# Tuning a minibinder against an MqsA family antitoxin

The target is a type II toxin-antitoxin system MqsA family antitoxin from Lachnospiraceae.

Target sequence: MEFALQETLAAAEVKRIRKKLKLKQRELASLMGVSVKTVEYWESRQGTAKGAAAALLCILREHPEMLEELLIPEKELPLRLRYMYEDQLCTVIDVDDRAQQIRIKNFRKDPLFCAFGRNEHPSYKDYEEFLESRCFPRTRDKMKIILKQLNLPFYDPFLIIEKTEGRMAEDNFWIEIER

Starting minibinder, 76 residues: QASSSSKSQLKGRARRRVQRAYQRLFQIARALLDSLDSSSSSSSSSSLSKGHRKLRRRLERVEQMIDEEYAEFQSQ

The predicted pose of the binder on its target:
Amino acid sequence: MEFALQETLAAAEVKRIRKKLKLKQRELASLMGVSVKTVEYWESRQGTAKGAAAALLCILREHPEMLEELLIPEKELPLRLRYMYEDQLCTVIDVDDRAQQIRIKNFRKDPLFCAFGRNEHPSYKDYEEFLESRCFPRTRDKMKIILKQLNLPFYDPFLIIEKTEGRMAEDNFWIEIER
Amino acid sequence: QASSSSKSQLKGRARRRVQRAYQRLFQIARALLDSLDSSSSSSSSSSLSKGHRKLRRRLERVEQMIDEEYAEFQSQ
């Protein structure tokens, strides 16, 4: 069984899709990983969207509900961590350390791939425990040697993760920090 | 147009921007496929609908298109 994929979109169709998805041009650019000028070009009289980008936009036109699952929320807190498995995003964790506020969004449905498992509303304490869970334990022998190798003055899970990305030998999870 | 030295720097920046665009498309396609797989893997295969199978095939074709476009880009 074969399916025809539309590999080009005229400017009017790009604009129609964007408006159906309720996105501003800047937001569509952010979604597709292109500049706002590229989206402006797509929607100009001389413009077209082509290839995989066009095909993906057609899929989102027909299945707009998938956009909600795909959207990475705007970063509204000072710190963002991206909990990754290999190259796949699992959980976005937004943090305000001063207000001790946490917001998360999971992009995987399997709790084993979520930073806080089935807990969809983690506390700041849950966040601290998560960070520590991605580090060697506080009780580890030879702590001074390990900290010196990491160029750290004391045990601090966040600072350790900045150096190690939270990588551990037993799995393929890691943490990308975005300030 | 930029000078020859500035043109080389602009070509490098433009190339990295295109690379990041393809990486974003990759991430989107795989996220959608994973969302679809997670929904279907929670129970027996009888929970799959015709709509889900069609959407999976379209997403797999899009992922293939991204692979092909990126490979062509990298060969330049």

All structures here are predicted, and every outcome comes from comparing modelled interfaces rather than from measurement.

## Along the two helices

What does R20K + R61Q do to the starting design? The modelled interface improves, and this candidate becomes the working design. Binder position 20, in helix 1, has no stable contact with the target as either arginine or lysine. In helix 2, Gln61 rests against target Leu5, as Arg61 did.

A neutral side chain may suit that hydrophobic neighbour better than a charged one. Elsewhere, binder Ile28 gains packing against target Met32, and binder Ser35 against target Glu69. The contacts do not reveal which mutation is responsible.

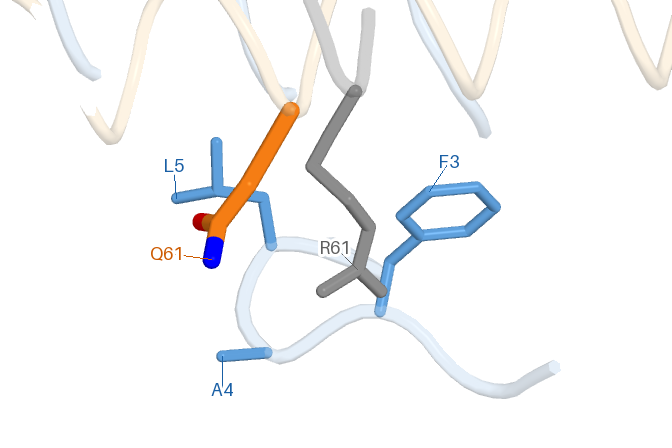
R61Q beside target Phe3, Ala4 and Leu5, with the old side chain in gray, the new one in orange and target residues in blue. In every panel, a dashed line is a polar contact in that particular model; a bond that most other predictions lack is treated as absent in the text.

How does D34E + L55N + M65F compare? It scores far below the working design, and the binder can no longer be placed reliably on the target. Before the change, binder Asp34 forms a salt bridge with target Arg108. In helix 2, Leu55 lies against target His63 and Met66, and Met65 against target Phe3, Gly51, Ala52 and Ala55.

Glutamate keeps the charge but lengthens the reach, asparagine makes a hydrophobic contact polar, and phenylalanine replaces a flexible chain with a rigid ring. Any of these could spoil the fit, and none is kept.

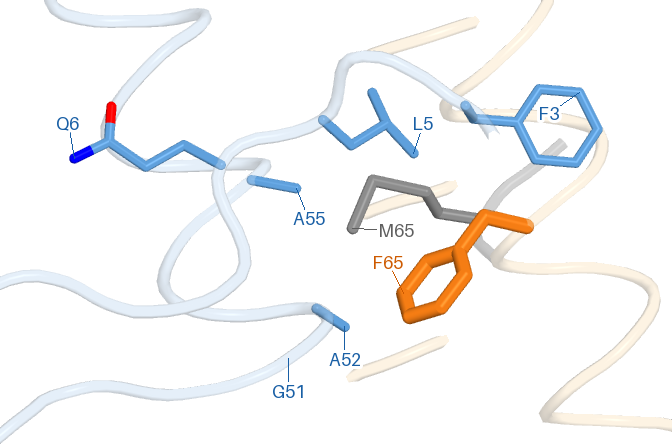
M65F among target Phe3, Leu5, Gln6, Gly51, Ala52 and Ala55.

What about R24T + Q27R + R58A? This set is predicted to weaken binding greatly, leaves no dependable bound structure, and is dropped. In the working design, Arg24 hydrogen-bonds to the backbone of target Leu31 and lies over Gly33, while binder Gln27 bonds to the backbone of target Asp87. Binder Arg58 touches target Leu5 and Ile59 and pairs with Glu62.

Threonine and alanine are probably too short to reach what the arginines reach, though their effects cannot be separated from that of the new charge at position 27.

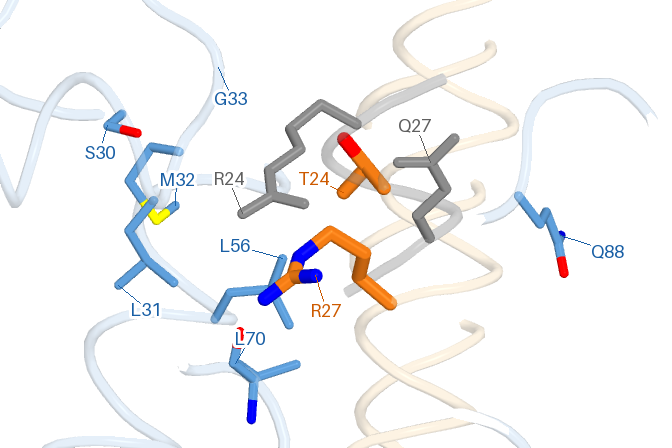
Q27R and R24T laid onto the earlier design's pose, near target Leu31, Met32, Gly33, Leu70 and Gln88.

## The face and edges of helix 1

Does Q27H matter on its own? It is predicted to be harmless but no help, so Gln27 stays. The glutamine's hydrogen bond to the backbone of target Asp87 gives way to histidine packing against target Gln88. That particular bond seems dispensable, at least when another contact replaces it.

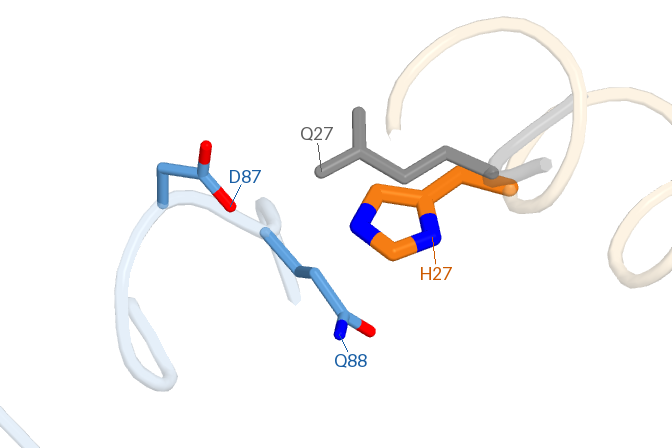
Q27H next to target Asp87 and Gln88.

Further along helix 1, what does S38R bring? The candidate scores about level with the working design and is not adopted. Binder Ser38 sits against target Lys109, whereas Arg38 makes a salt bridge with target Glu69. The binder's own Glu69 also picks up contact with target Gly51. A new salt bridge need not be a net gain, and here the cost of shedding water and ordering a long side chain may cancel the attraction.

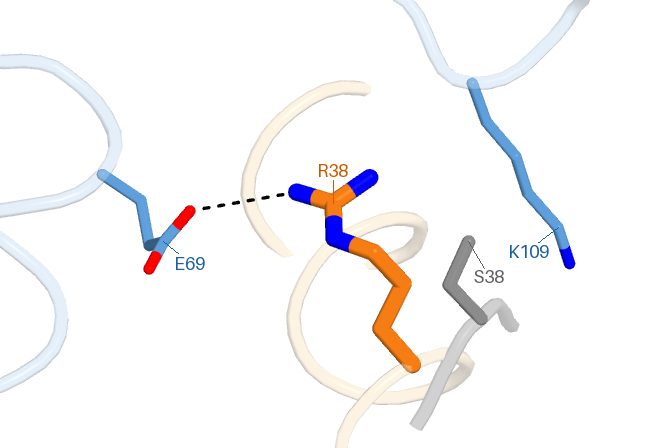
S38R with target Glu69 and Lys109.

How does the binder take A21P + L25Y + L59Q? The modelled interface deteriorates sharply, with no trustworthy placement left, and the working design stands. Binder Ala21 only grazes target Gly33, but proline lacks the backbone hydrogen a helix needs and could distort helix 1.

Both binder leucines have hydrophobic partners: Leu25 meets target Ala53 and Leu56, and Leu59, in helix 2, meets target Ile59. Tyrosine may crowd the first site and glutamine may be too polar for the second, so each mutation is a plausible cause.

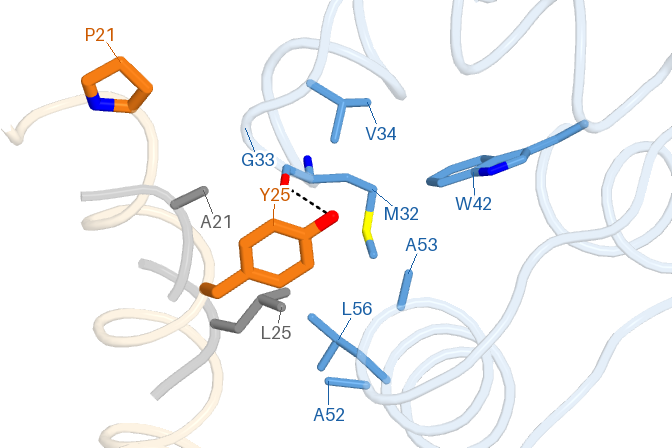
L25Y and A21P with target Met32, Gly33, Val34, Trp42, Ala52, Ala53 and Leu56.

What happens with L32V + E69V? The pair is expected to reduce affinity severely and is set aside, its bound arrangement uncertain. Binder Leu32 normally nestles against target Met66 and Leu70, and binder Glu69, in helix 2, hydrogen-bonds to the backbone of target Ala52.

Valine is shorter than leucine, has no side-chain group for hydrogen bonding, and is less comfortable in a helix than either original. The candidate may therefore loosen both helices' hold at once.

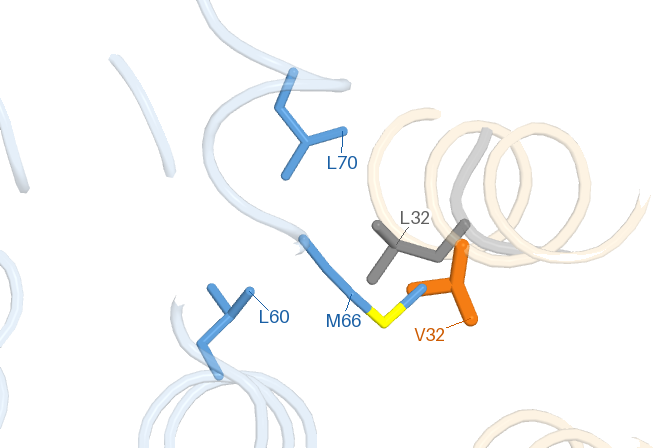
L32V superimposed on the earlier design's pose, with target Leu60, Met66 and Leu70.

Does R30S make a difference? The modelled interface is essentially unchanged, and Arg30 is retained. This helix 1 arginine merely brushes target Gln88, and serine makes no lasting contact. There appears to be little here to lose by removing length and charge.

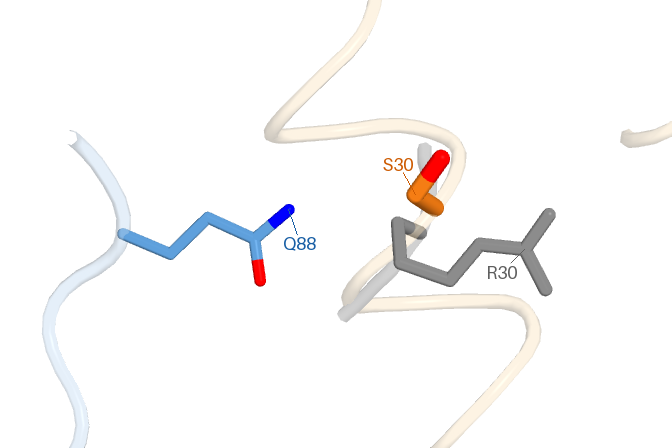
R30S near target Gln88.

And A31I, one residue along? It is predicted to strengthen binding greatly and joins the working design. Binder Ala31 hardly reaches target Leu70, but isoleucine packs against target Glu69, Leu70 and Phe107.

The larger hydrophobic side chain probably fills space that alanine leaves empty, burying the target's leucine and phenylalanine surfaces. In helix 2, Arg58 loses touch with target Leu5 and Met65 with target Ala55, yet the balance remains strongly favorable. Because this mutation comes alone, the gain can be assigned to it.

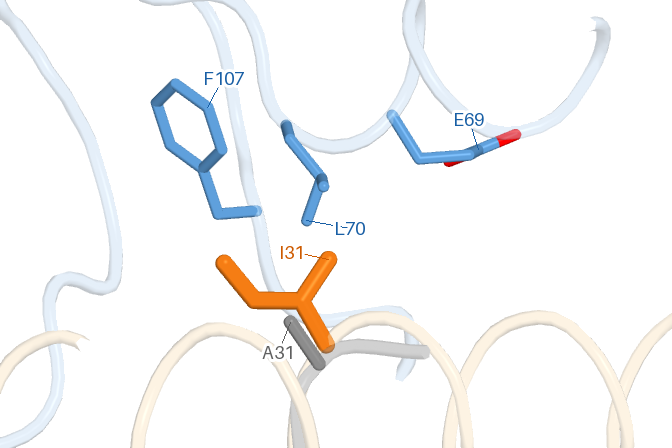
A31I with target Glu69, Leu70 and Phe107.

Where does R24W + F26Y + Q61M land? It scores below the working design and is not carried forward. By now, binder Arg24 hydrogen-bonds to the backbones of target Leu31 and Leu70 and lies against Met32 and Gly33. Tryptophan keeps only the Leu31 bond. Binder Phe26 skims target Gln88, while Tyr26 has no consistent partner.

There are gains: binder Met61 adds target Phe3 to the Leu5 contact, binder Gln27 bonds to the backbone of target Leu89, and binder Val62 meets target Ala55. However, binder Leu25 loses target Ala53, and binder Ile28 loses target Met32. The losses around position 24 plausibly outweigh the rest, although R24W is not tested alone.

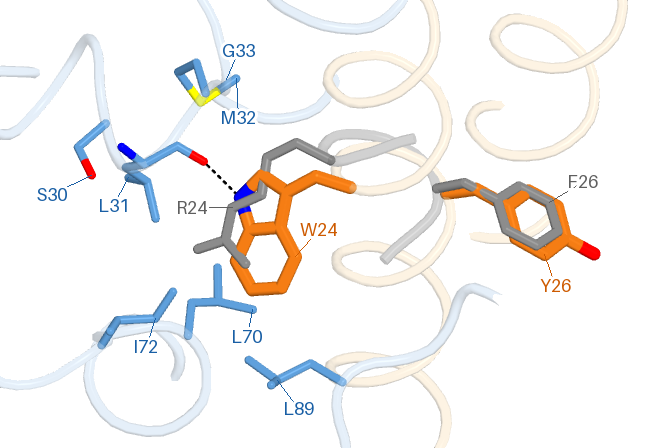
R24W and F26Y with target Leu31, Met32, Gly33, Leu70, Ile72 and Leu89.

## The hydrophobic middle of the interface

What comes of L25M + L32M + R58Q? The combination is expected to enhance affinity, and all three mutations enter the working design. Binder Met25 keeps the leucine's contacts with target Ala53 and Leu56 and adds target Met32 and Ala52. The binder's Met32 likewise holds target Met66 and Leu70 while extending to Ile59 and Leu60. Methionine's longer, unbranched chain may follow this hydrophobic surface more closely.

Binder Gln58 gives up the salt bridge to target Glu62, stays on Ile59 and regains Leu5. Meanwhile, binder Ser35 switches from packing against target Glu69 to hydrogen-bonding with it, and binder Met65 trades target Leu5 for Ala55. The credit belongs to the set, but the Glu62 salt bridge is evidently not essential in this setting.

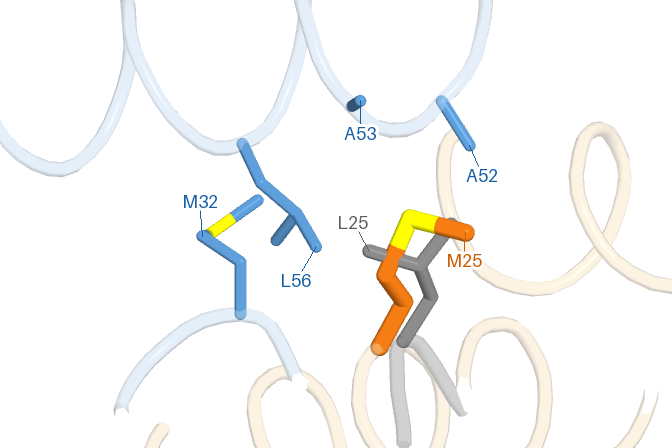
L25M with target Met32, Ala52, Ala53 and Leu56.

How does M25L + I31Y + D34N fare? It is predicted to be harmful, so the working design is unchanged. Returning binder position 25 to leucine loses target Met32. Binder Tyr31 covers the same target residues as isoleucine and adds a hydrogen bond to target Glu69, but binder Ser35 loses its own bond to that glutamate.

Neutral Asn34 drops the salt bridge with target Arg108 and finds no replacement. A new bond from binder Gln61 to the backbone of target Phe3 does not rescue the candidate. The lost charge pair and reduced packing may explain the decline, leaving tyrosine's own effect unclear.

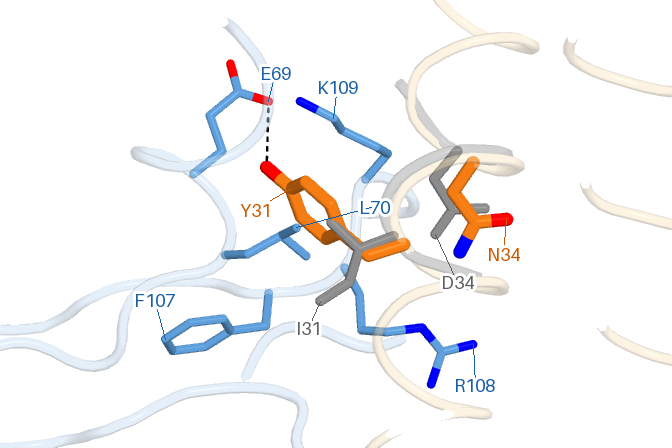
I31Y and D34N with target Glu69, Leu70, Phe107, Arg108 and Lys109.

## Around target Ala52 and the N-terminal loop

Is helix 2 sensitive to I66L? Predicted affinity stays about the same, and Ile66 remains. Either isomer sits against target Ala52, although with leucine here, binder Met25 loses its contact with that alanine. The site seems to accept both hydrophobic shapes.

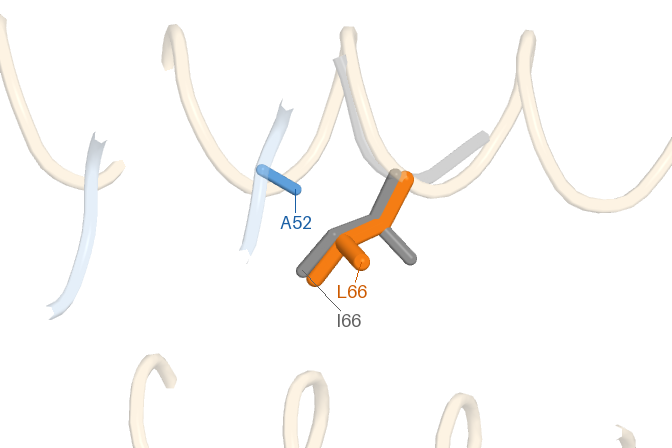
I66L beside target Ala52.

What is the effect of Q19K + R57A? The candidate scores on a par with the working design and is not taken up. Binder position 19, in helix 1, has no regular target partner before or after. In helix 2, Ala57 still touches target Phe3, as Arg57 does, suggesting that this contact needs neither arginine's length nor its charge.

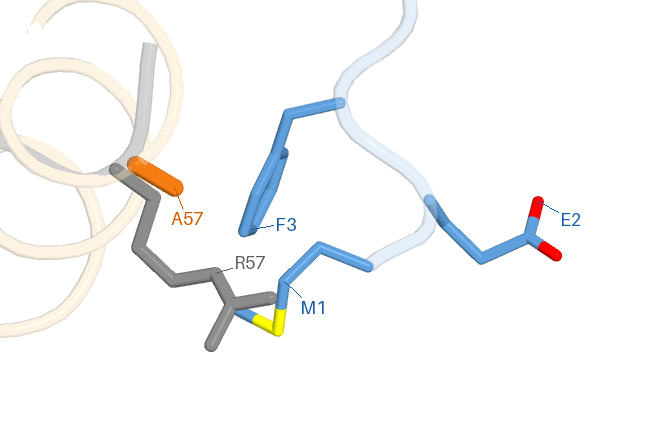
R57A with target Met1, Glu2 and Phe3.

How does the design respond to M25E + D34Q + Q58Y? The modelled interface deteriorates drastically, no convincing complex emerges, and the mutations are discarded. Glutamate puts a charge where binder Met25 lies among target Met32, Ala52, Ala53 and Leu56, and burying it there would probably be costly.

Glutamine also removes the charge that binder Asp34 offers target Arg108. Tyrosine brings a bulky ring to the spot where binder Gln58 meets target Leu5 and Ile59. Without a reliable structure or single mutations, the damage cannot be apportioned.

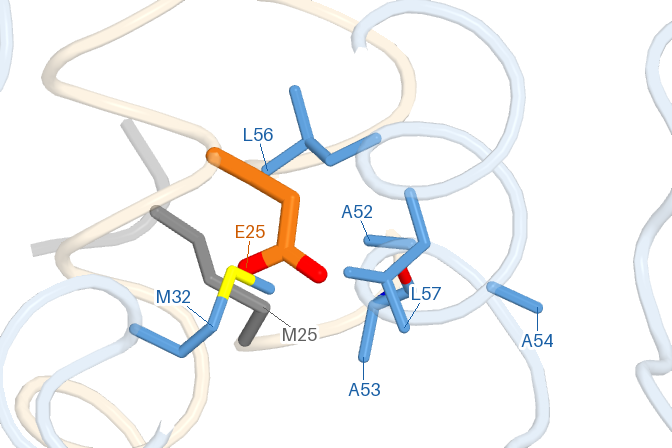
M25E overlaid on the earlier design's pose, with target Met32, Ala52, Ala53, Ala54, Leu56 and Leu57.

## The whole interface

The best design overall carries R20K + L25M + A31I + L32M + R58Q + R61Q. It scores far above the starting design, and its interface is predicted with confidence.

Final sequence: QASSSSKSQLKGRARRRVQKAYQRMFQIARIMLDSLDSSSSSSSSSSLSKGHRKLRRQLEQVEQMIDEEYAEFQSQ

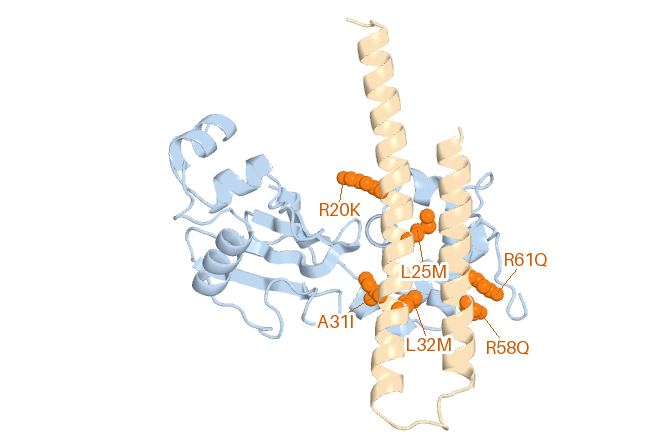
The final complex, with the target in pale blue, the binder in pale orange and side chains that differ from the start as orange spheres.

The predictions favor a well-filled hydrophobic face on helix 1. The clearest preference is for isoleucine over alanine at binder position 31, against target Leu70 and Phe107. Binder Met25, Ile28 and Met32 cover the patch around target Met32, Leu56, Leu60, Met66 and Leu70, though the methionines are supported only as part of a combination. On helix 2, Leu55, Leu59, Val62, Met65 and Ile66 continue the nonpolar face, with leucine serving about equally well at 66.

Around that face, the favored designs keep binder Arg24 for hydrogen bonds to the target backbone, Asp34 opposite target Arg108, and Glu69 at the backbone of target Ala52. Neutral glutamines fit at binder positions 58 and 61, beside target Leu5. The mutations Q27H, R30S, S38R and Q19K + R57A offer little either way.

The cautions all come from combined mutations and are less certain individually. The predictions argue against charged or polar residues on the hydrophobic face, proline within helix 1, aromatic rings at binder positions 24, 25, 58 and 65, a shorter side chain at 32, and replacing the binder's Arg24, Asp34 or Glu69. They favor keeping those polar contacts while extending nonpolar side chains toward hydrophobic target surface that is not yet covered.